The target was small ribosomal subunit protein uS5 from Planctomycetota.

Target sequence: MVQIRRCSCVVKGGRRFSFSALVVVGDKNGRVGWGYGKATEVPVAVEKAVKNADRNMTDVPLEGRTIPHQVVGRYGAAKVLLLPASPGTGIIAGETVRAVVDSLGVADILTKSRGSNNPINLVKATFDGLKRLRTRETVSRLRGVELS

Starting minibinder: QNYRYIYIFPLLPNAQLPKSKIAKRPQGMGRFRASNLSSVEDIKREIREVENRIRDLEEDLKGASEEDREIIEILIQFFESILRILKRMLRELQ

In silico complex, binder last:
């Protein structure tokens, strides 16, 4: 389900409209970004959001078709739980979180969001969680900084 | 260079749309999702799909109510901006 929002403001001499766009981009191989744009014209808002996303890409470690471990991401009132899932589970997520994890390249993941339905806050909370992810190799190396 | 897969959620929740079935349809909303943009062939396929979406919206416009007309025109603007982005990506790949 997608909603288009338009703000109108009556000024002397006419109506003004404001459009916003939220963009998620990714390579489906562990690299994902998001951006936001606002303008009086739809194409301008979209272009601003895409440019913003291109500058804000994040690399996320993946474990095959899923994430390495569970995490919780937070922003404002938004809280997003991300759980690894077995092959065949698919992506269990609301529309906003799904866009992020699908763009990231995850095929199997369980998610649960709470607190806020604001898509921007949900995206920010999701990215907060993704940035906390560590590979099992990284965790093993840190724990096993070898005594030998 | 890595090629991007793009999901675009237009026009976040600060504006209200008329309540209509067109605004609530997954395909009819101002959302773009492309899950495969890794080659020239993939981008060309997405361009064709967006062009078809625009054509379908232009057909919907012919019989649309006043409320639906405004929504459809905004959706056409949105998909035209997506088309521009895809064509730019295609040029950069070639």
């Amino acid at each position: 389900m997608v909603q288009i929002r338009r703000c109108s403001c009556v000024v002397k001499g006419g109506r003004r409209f404001s459009f916003s766009a939220l963009v998620v981009v990714g390579d489906k191989n562990g690299r994902v970004g998001w951006g936001y744009g606002k303008a009086t014209e739809v194409p301008v808002a979209v272009e601003k959001a895409v440019k913003n996303a291109d500058r804000n890409m994040t690399d996320v470690p993946l474990e095959g078709r899923t994430i390495p471990h569970q995490v919780v991401g937070r922003y404002g009132a938004a809280k997003v739980l991300l759980l690894p899932a077995s092959p065949g589970t698919g992506i269990i997520a609301g529309e906003t979180v799904r866009a992020v994890v699908d763009s990231l390249g995850v095929a199997d993941i369980l998610t649960k969001s709470r607190g806020s339905n604001n898509p921007i806050n949900l995206v920010k909370a999701t990215f907060d969680g993704l940035k906390r992810l560590r590979t099992r190799e990284t965790v093993s190396r840190l724990r096993g900084v070898e005594l030998s | 260079q890595n090629y991007r897969y793009i999901y675009i959620f237009p026009l976040l929740p600060n504006a209200q749309l008329p309540k209509s079935k067109i605004a609530k349809r997954p395909q009819g909303m101002g959302r773009f999702r492309a899950s495969n943009l890794s080659s020239v062939e993939d981008i060309k396929r997405e361009i064709r799909e967006v062009e078809n979406r625009i054509r379908d919206l232009e057909e919907d416009l012919k019989g649309a109510s006043e409320e639906d007309r405004e929504i459809i025109e905004i959706l056409i603007q949105f998909f035209e901006s997506i088309l521009r982005i895809l064509k730019r990506m295609l040029r950069e790949l070639q």

All structures were computer models, and every effect on binding was predicted from them, not measured.

## Variant 1

P13->E + R31->F left predicted binding essentially unchanged. Binder loop residue 13 moved from target R5 to C7, while F31 lay against target M1, giving up the arginine's packing on V2 and salt bridge to E95. The binder shifted, and its E70 lost a salt bridge to target R6. Neither ion pair seemed indispensable, and the starting sequence remained the working design.

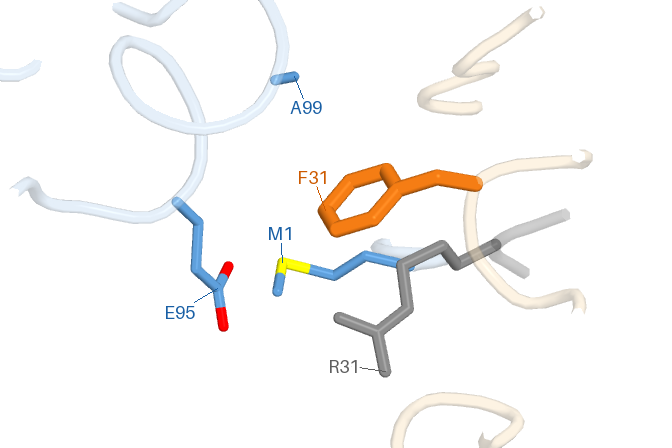
R31->F near target M1, E95 and A99, with the old binder laid onto the new pose (old side chain gray, new orange, target residues blue). These views use one predicted model apiece and draw its polar contacts as dashes; the discussion ignores those that don't recur across predictions.

## Variant 2

N14->I + S81->N was strongly disfavored by the calculation and was dropped. Binder loop residue N14 had made no steady target contact, whereas S81, in the second helix, had rested against target P43. The model could no longer place the binder reliably. Asparagine may have crowded P43, but the two effects could not be separated.

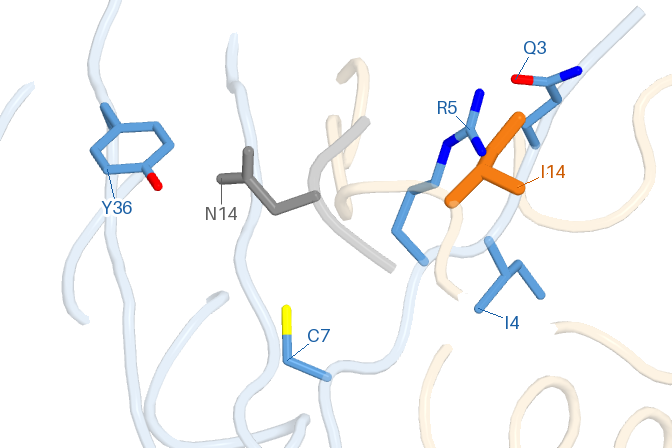
N14->I overlaid on the earlier pose, near target Q3, I4, R5 and C7.

## Variant 3

With L12->D + R31->L, computed binding fell sharply. Binder L12 had only grazed target R5 and S20, and R31 had paired with target E95. No dependable pose emerged. Since variant 1 had tolerated losing that salt bridge, a charge replacing the loop leucine was the likelier problem, though this was unproven. Neither mutation was kept.

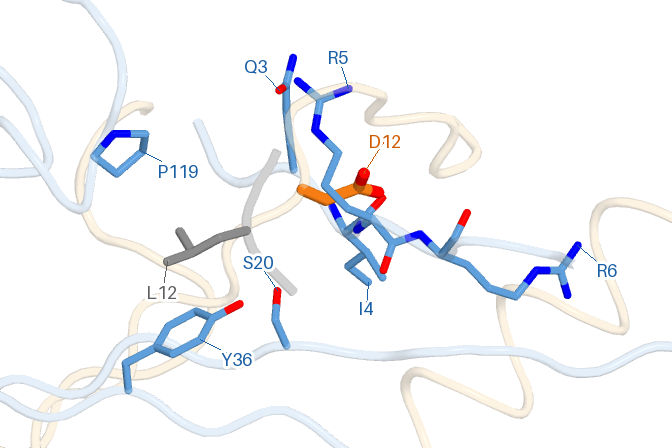
L12->D superimposed on the earlier pose, with target R5, R6 and S20.

## Variant 4

I6->V + I8->P was expected to be a much weaker binder and was discarded. These isoleucines, in the binder's first strand, had packed on target V25 and V23, and the variant had no well-defined binding mode. Proline lacks a backbone NH and fits poorly within a sheet, so it plausibly distorted the strand that paired with the target.

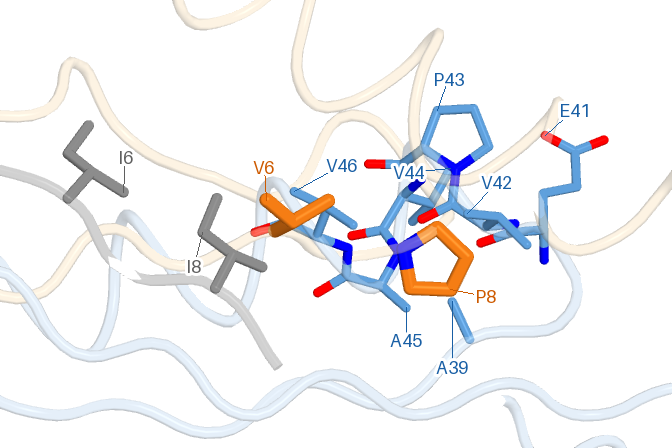
I8->P + I6->V laid onto the earlier pose, near target V42, P43 and V46.

## Variant 5

Predicted binding improved with I6->M + N14->P. Binder I6 had packed on target V25, whereas methionine only brushed V24 and V25. Position 14 had no steady target contact before or after, so the contacts did not explain the gain. Proline may have stiffened the loop. This became the working design.

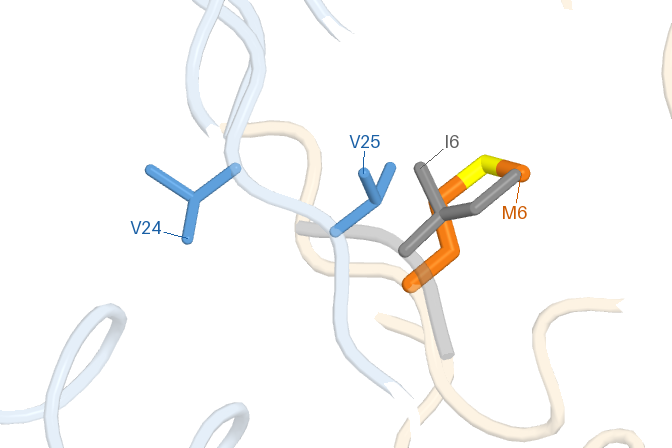
I6->M beside target V24 and V25.

## Variant 6

Y3->H + F9->I greatly reduced predicted binding. In the working design, binder Y3 packed on target V25, D54 and M57 and hydrogen-bonded to D54. Binder F9, just past the first strand, touched target A99 and made a backbone hydrogen bond with Q3. Both aromatic anchors changed at once, the pose became uncertain, and the pair was rejected.

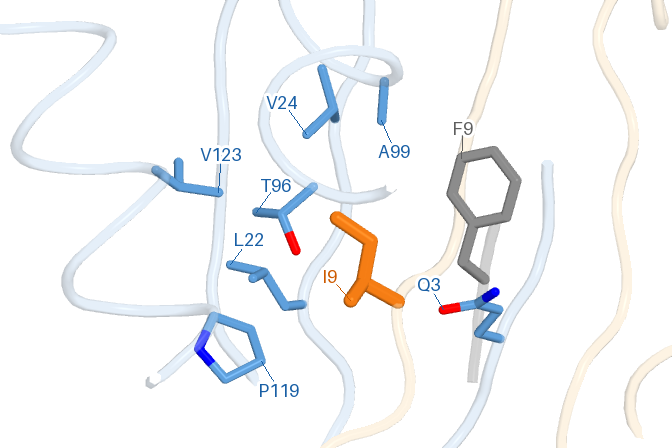
F9->I with target Q3, L22, V24 and A99.

## Variant 7

Y3->H + G30->M made little difference to computed binding. H3 lost the tyrosine's contacts and only skimmed target G26 and D27, while binder loop position 30 lost its faint contact with target V2 and I4. The binder shifted, perhaps compensating: its R4 paired with target D54, and its L11 packed on target A21. Tolerance of H3 here pointed toward F9->I as the trouble in variant 6. The working design stayed.

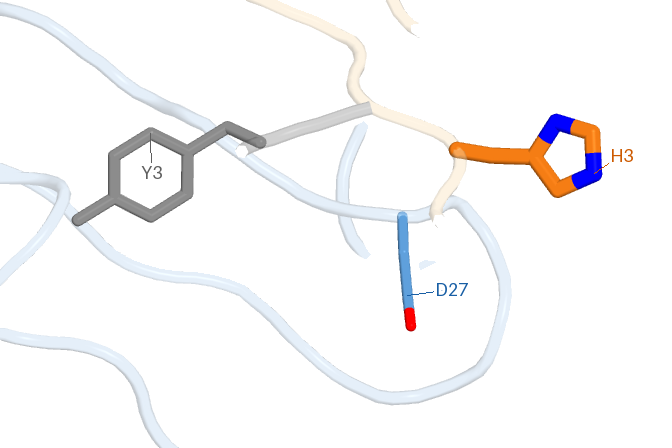
Y3->H near target D27, with the old binder laid onto the new pose.

## Variant 8

Y5->A + F9->E was favored by the calculation and became the working design. Alanine kept the binder strand's backbone hydrogen bond to target G26 and its packing on K28, and added S103. E9 packed on target Q3, replacing the phenylalanine's backbone bond there and its contact with A99. Binder Y3 also reached target G26, and binder S35 hydrogen-bonded to target D102. Removing bulk may have let the strand settle closer, although neither mutation was tested alone.

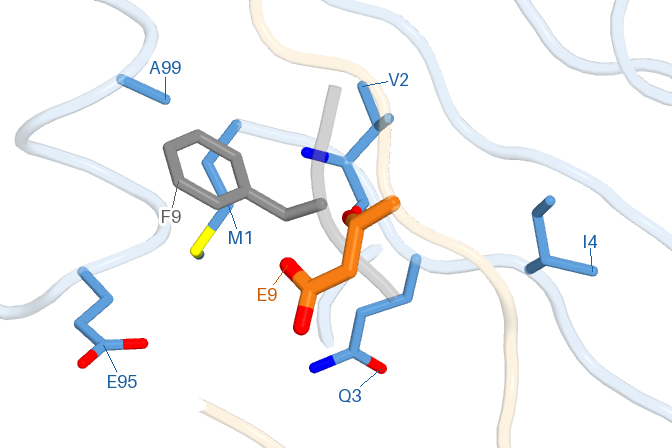
F9->E among target M1, V2, Q3, I4, E95 and A99.

## Variant 9

Predicted binding was about the same after A5->N + P10->S, so neither was carried forward. N5 retained the alanine's contacts and hydrogen-bonded to target D102, but binder S35 lost its own bond to that residue. Binder loop position 10 exchanged packing on target I4 for glancing contacts with F19, S20, A21 and V42. In the shifted pose, binder E70 paired with target R15 and touched F17. Gains and losses apparently balanced.

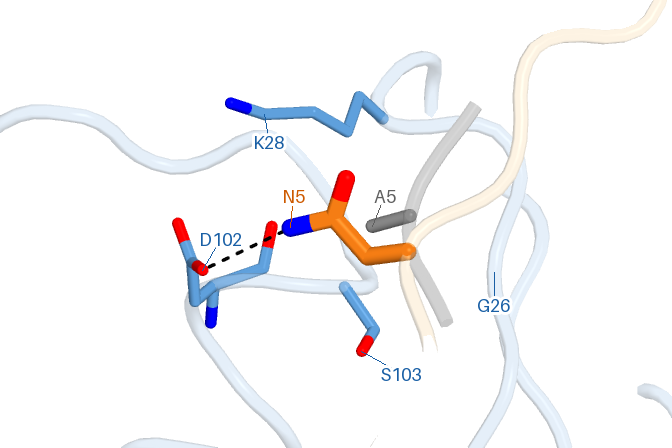
A5->N beside target G26, K28, D102 and S103.

## Variant 10

E9->N + L17->N was expected to reduce affinity substantially and was dropped. The binder adopted a different pose, with residue 9 leaving target Q3 to form a backbone hydrogen bond with S20. Binder loop position 17 had no steady target contact in either model, so any harm from losing that leucine was probably indirect, perhaps through the binder's own fold.

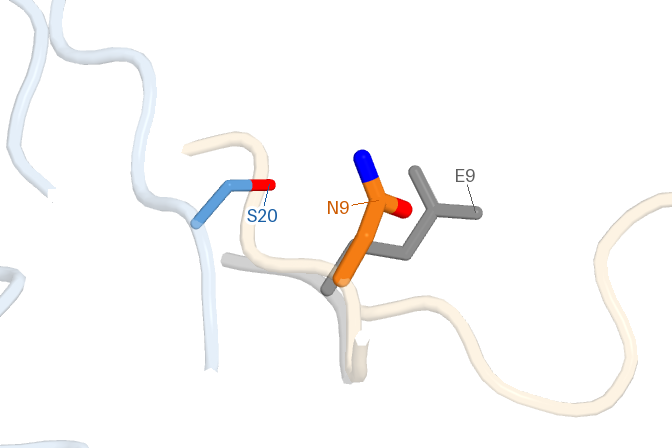
E9->N near target S20, with the old binder superimposed on the new pose.

## Variant 11

Computed binding went down with A5->I + R88->I, and the working design was retained. The binder docked differently: I5 lay on target V46, without the backbone bond to G26, and helix position 88 lost its salt bridge to target E47. Size alone was an unlikely explanation, since position 5 had accommodated tyrosine. Isoleucine's branched shape or the missing charge pair may have mattered.

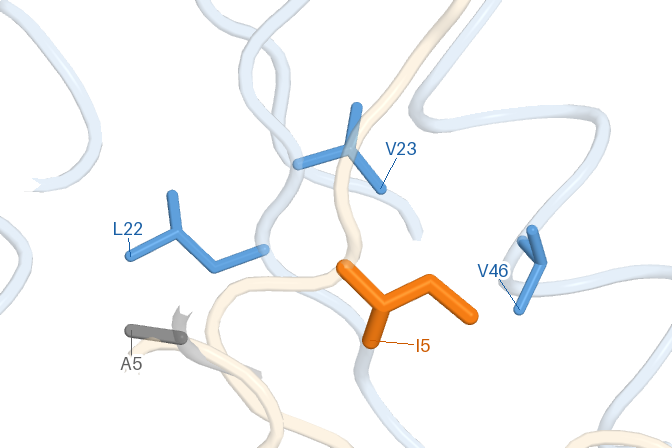
A5->I near target L22, V23 and V46, with the old binder laid onto the new pose.

## Variant 12

The calculation heavily disfavored R4->K + I85->G, which was not kept. Binder strand residue R4 had made a backbone hydrogen bond with target G26 and packed on D27 and K28. Binder I85 had lightly touched target V46, E47 and V50. No reliable complex was found. Lysine preserved the charge, so glycine weakening the second helix was the more natural suspect.

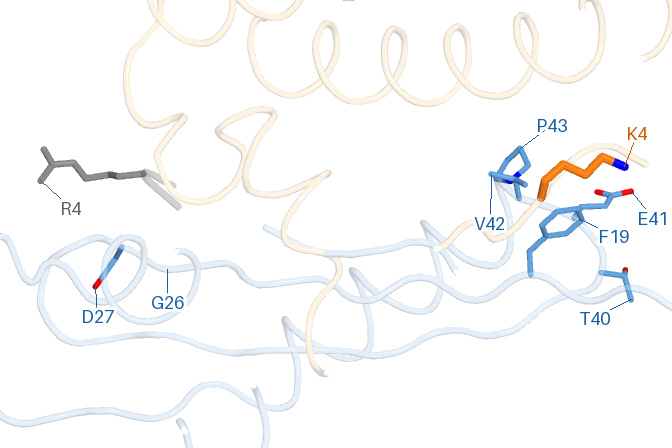
R4->K overlaid on the earlier pose, with target G26, D27, V42 and P43.

## Variant 13

Q16->A + R33->A gave a large drop in predicted binding and was rejected. R33, in the binder's second strand, had packed on target M1 and formed a salt bridge with E95, which alanine scarcely reached. Binder loop position 16 merely traded a faint contact with target S8 for one with R15. The pose changed, suggesting that R33 had helped orient the binder.

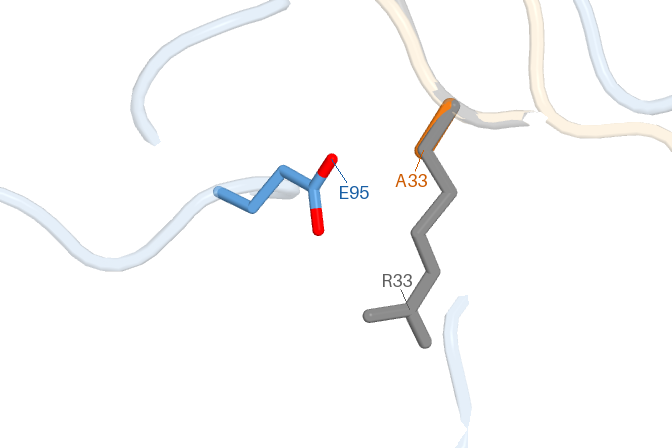
R33->A near target E95, with the old binder laid onto the new pose.

## Variant 14

R31->K + E70->R was expected to enhance affinity and became the working design. Binder K31 kept the salt bridge to target E95 but no longer packed on M1. Helix position 70 gave up its salt bridge to target R6 and only grazed F17. With these contacts lost, the source of the gain was unclear.

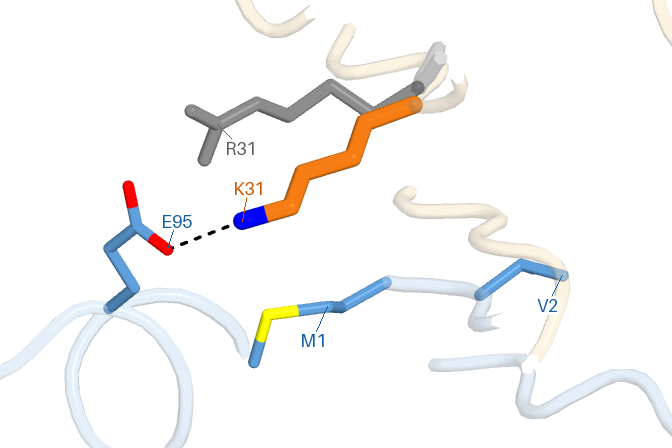
R31->K beside target M1, V2 and E95.

## Variant 15

Predicted binding was much reduced by E9->R + S81->A, and both were discarded. Binder E9 had by now formed a backbone hydrogen bond with target L22, and binder S81 had packed on target P43 and V46. The variant could not be placed with confidence. Alanine usually suits a helix, making the charge reversal a plausible cause, though position 81 might have needed serine.

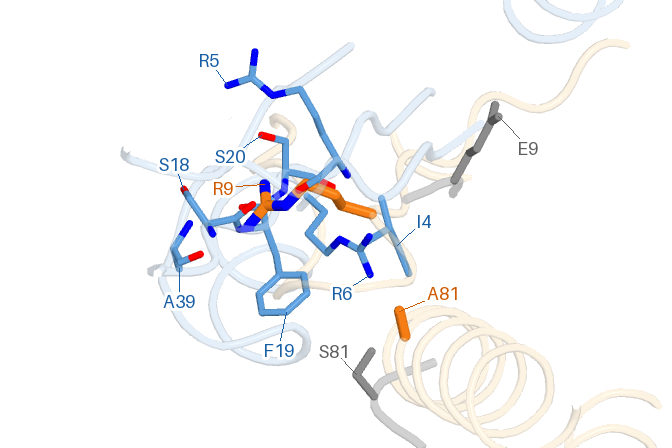
E9->R + S81->A laid onto the earlier pose, near target R5, R6, F19 and S20.

## Variant 16

Y3->K + F78->Y left computed binding effectively level. K3 kept the packing on target V25 and turned the hydrogen bond to D54 into a salt bridge, but lost G26 and M57. In the binder helix, Y78 kept target V46, added V42 and hydrogen-bonded to the S20 backbone. Binder L11 also bonded to target S20, while binder S81 lost target P43. These exchanges seemed to cancel, and the working design stood.

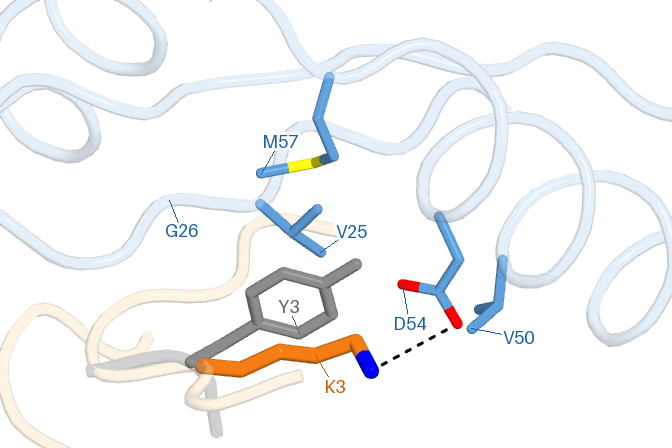
Y3->K with target V25, G26, V50, D54 and M57.

## Variant 17

E9->D + F78->L was expected to be a far weaker binder and was rejected. Binder E9 had bonded to the target L22 backbone, and binder F78 had packed on target V46. With both side chains smaller, no convincing pose remained. Aspartate may have suited the backbone geometry less well, or leucine may have covered the hydrophobic patch poorly.

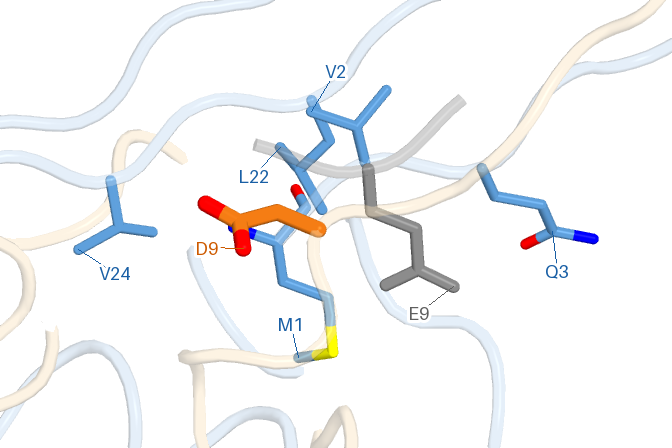
E9->D superimposed on the earlier pose, near target Q3, L22 and V24.

## The resulting design

Variant 14 was the best overall, with a confidently modelled interface and far better predicted binding than the start. It carried Y5->A + I6->M + F9->E + N14->P + R31->K + E70->R.

Final sequence: QNYRAMYIEPLLPPAQLPKSKIAKRPQGMGKFRASNLSSVEDIKREIREVENRIRDLEEDLKGASEEDRRIIEILIQFFESILRILKRMLRELQ

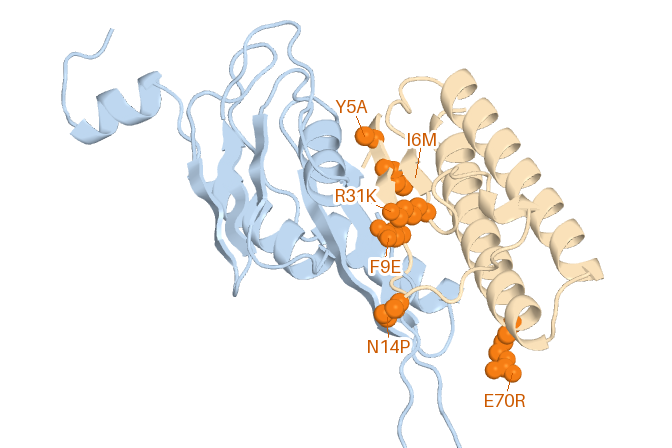
The final complex, with the target pale blue, the binder pale orange and side chains that differ from the start as orange spheres.

## What the predictions favored

The predictions favored a binder strand paired with the target's sheet, with binder residues 4, 5, 7, 9 and 11 making backbone hydrogen bonds along target G26, V24, L22 and S20. Hydrophobic M6 and I8 covered target V25 and V23, Y7 reached target A99 and D102, and L11 packed on target L22, Y36 and I120. Alanine or asparagine suited position 5, and glutamate featured in the best designs at position 9. Position 3 was permissive, accepting tyrosine, histidine or lysine.

The binder helix covered target F19, V42, P43 and V46 using I74, Q77, an aromatic residue at 78 and a small serine at 81. Around these nonpolar contacts, the favored design placed positive side chains opposite target acids, with K31 and R33 at E95 and R88 at E47. Binder S35 added hydrogen bonds to target K28 and D102.

The calculations argued against proline in the pairing strand, glycine in the helix, polar replacements for binder L12 or L17, and removing binder R33 or R88. Variants with isoleucine, asparagine, arginine or aspartate at position 9 also fared badly. Because every mutation came with a partner, these preferences remained inferences.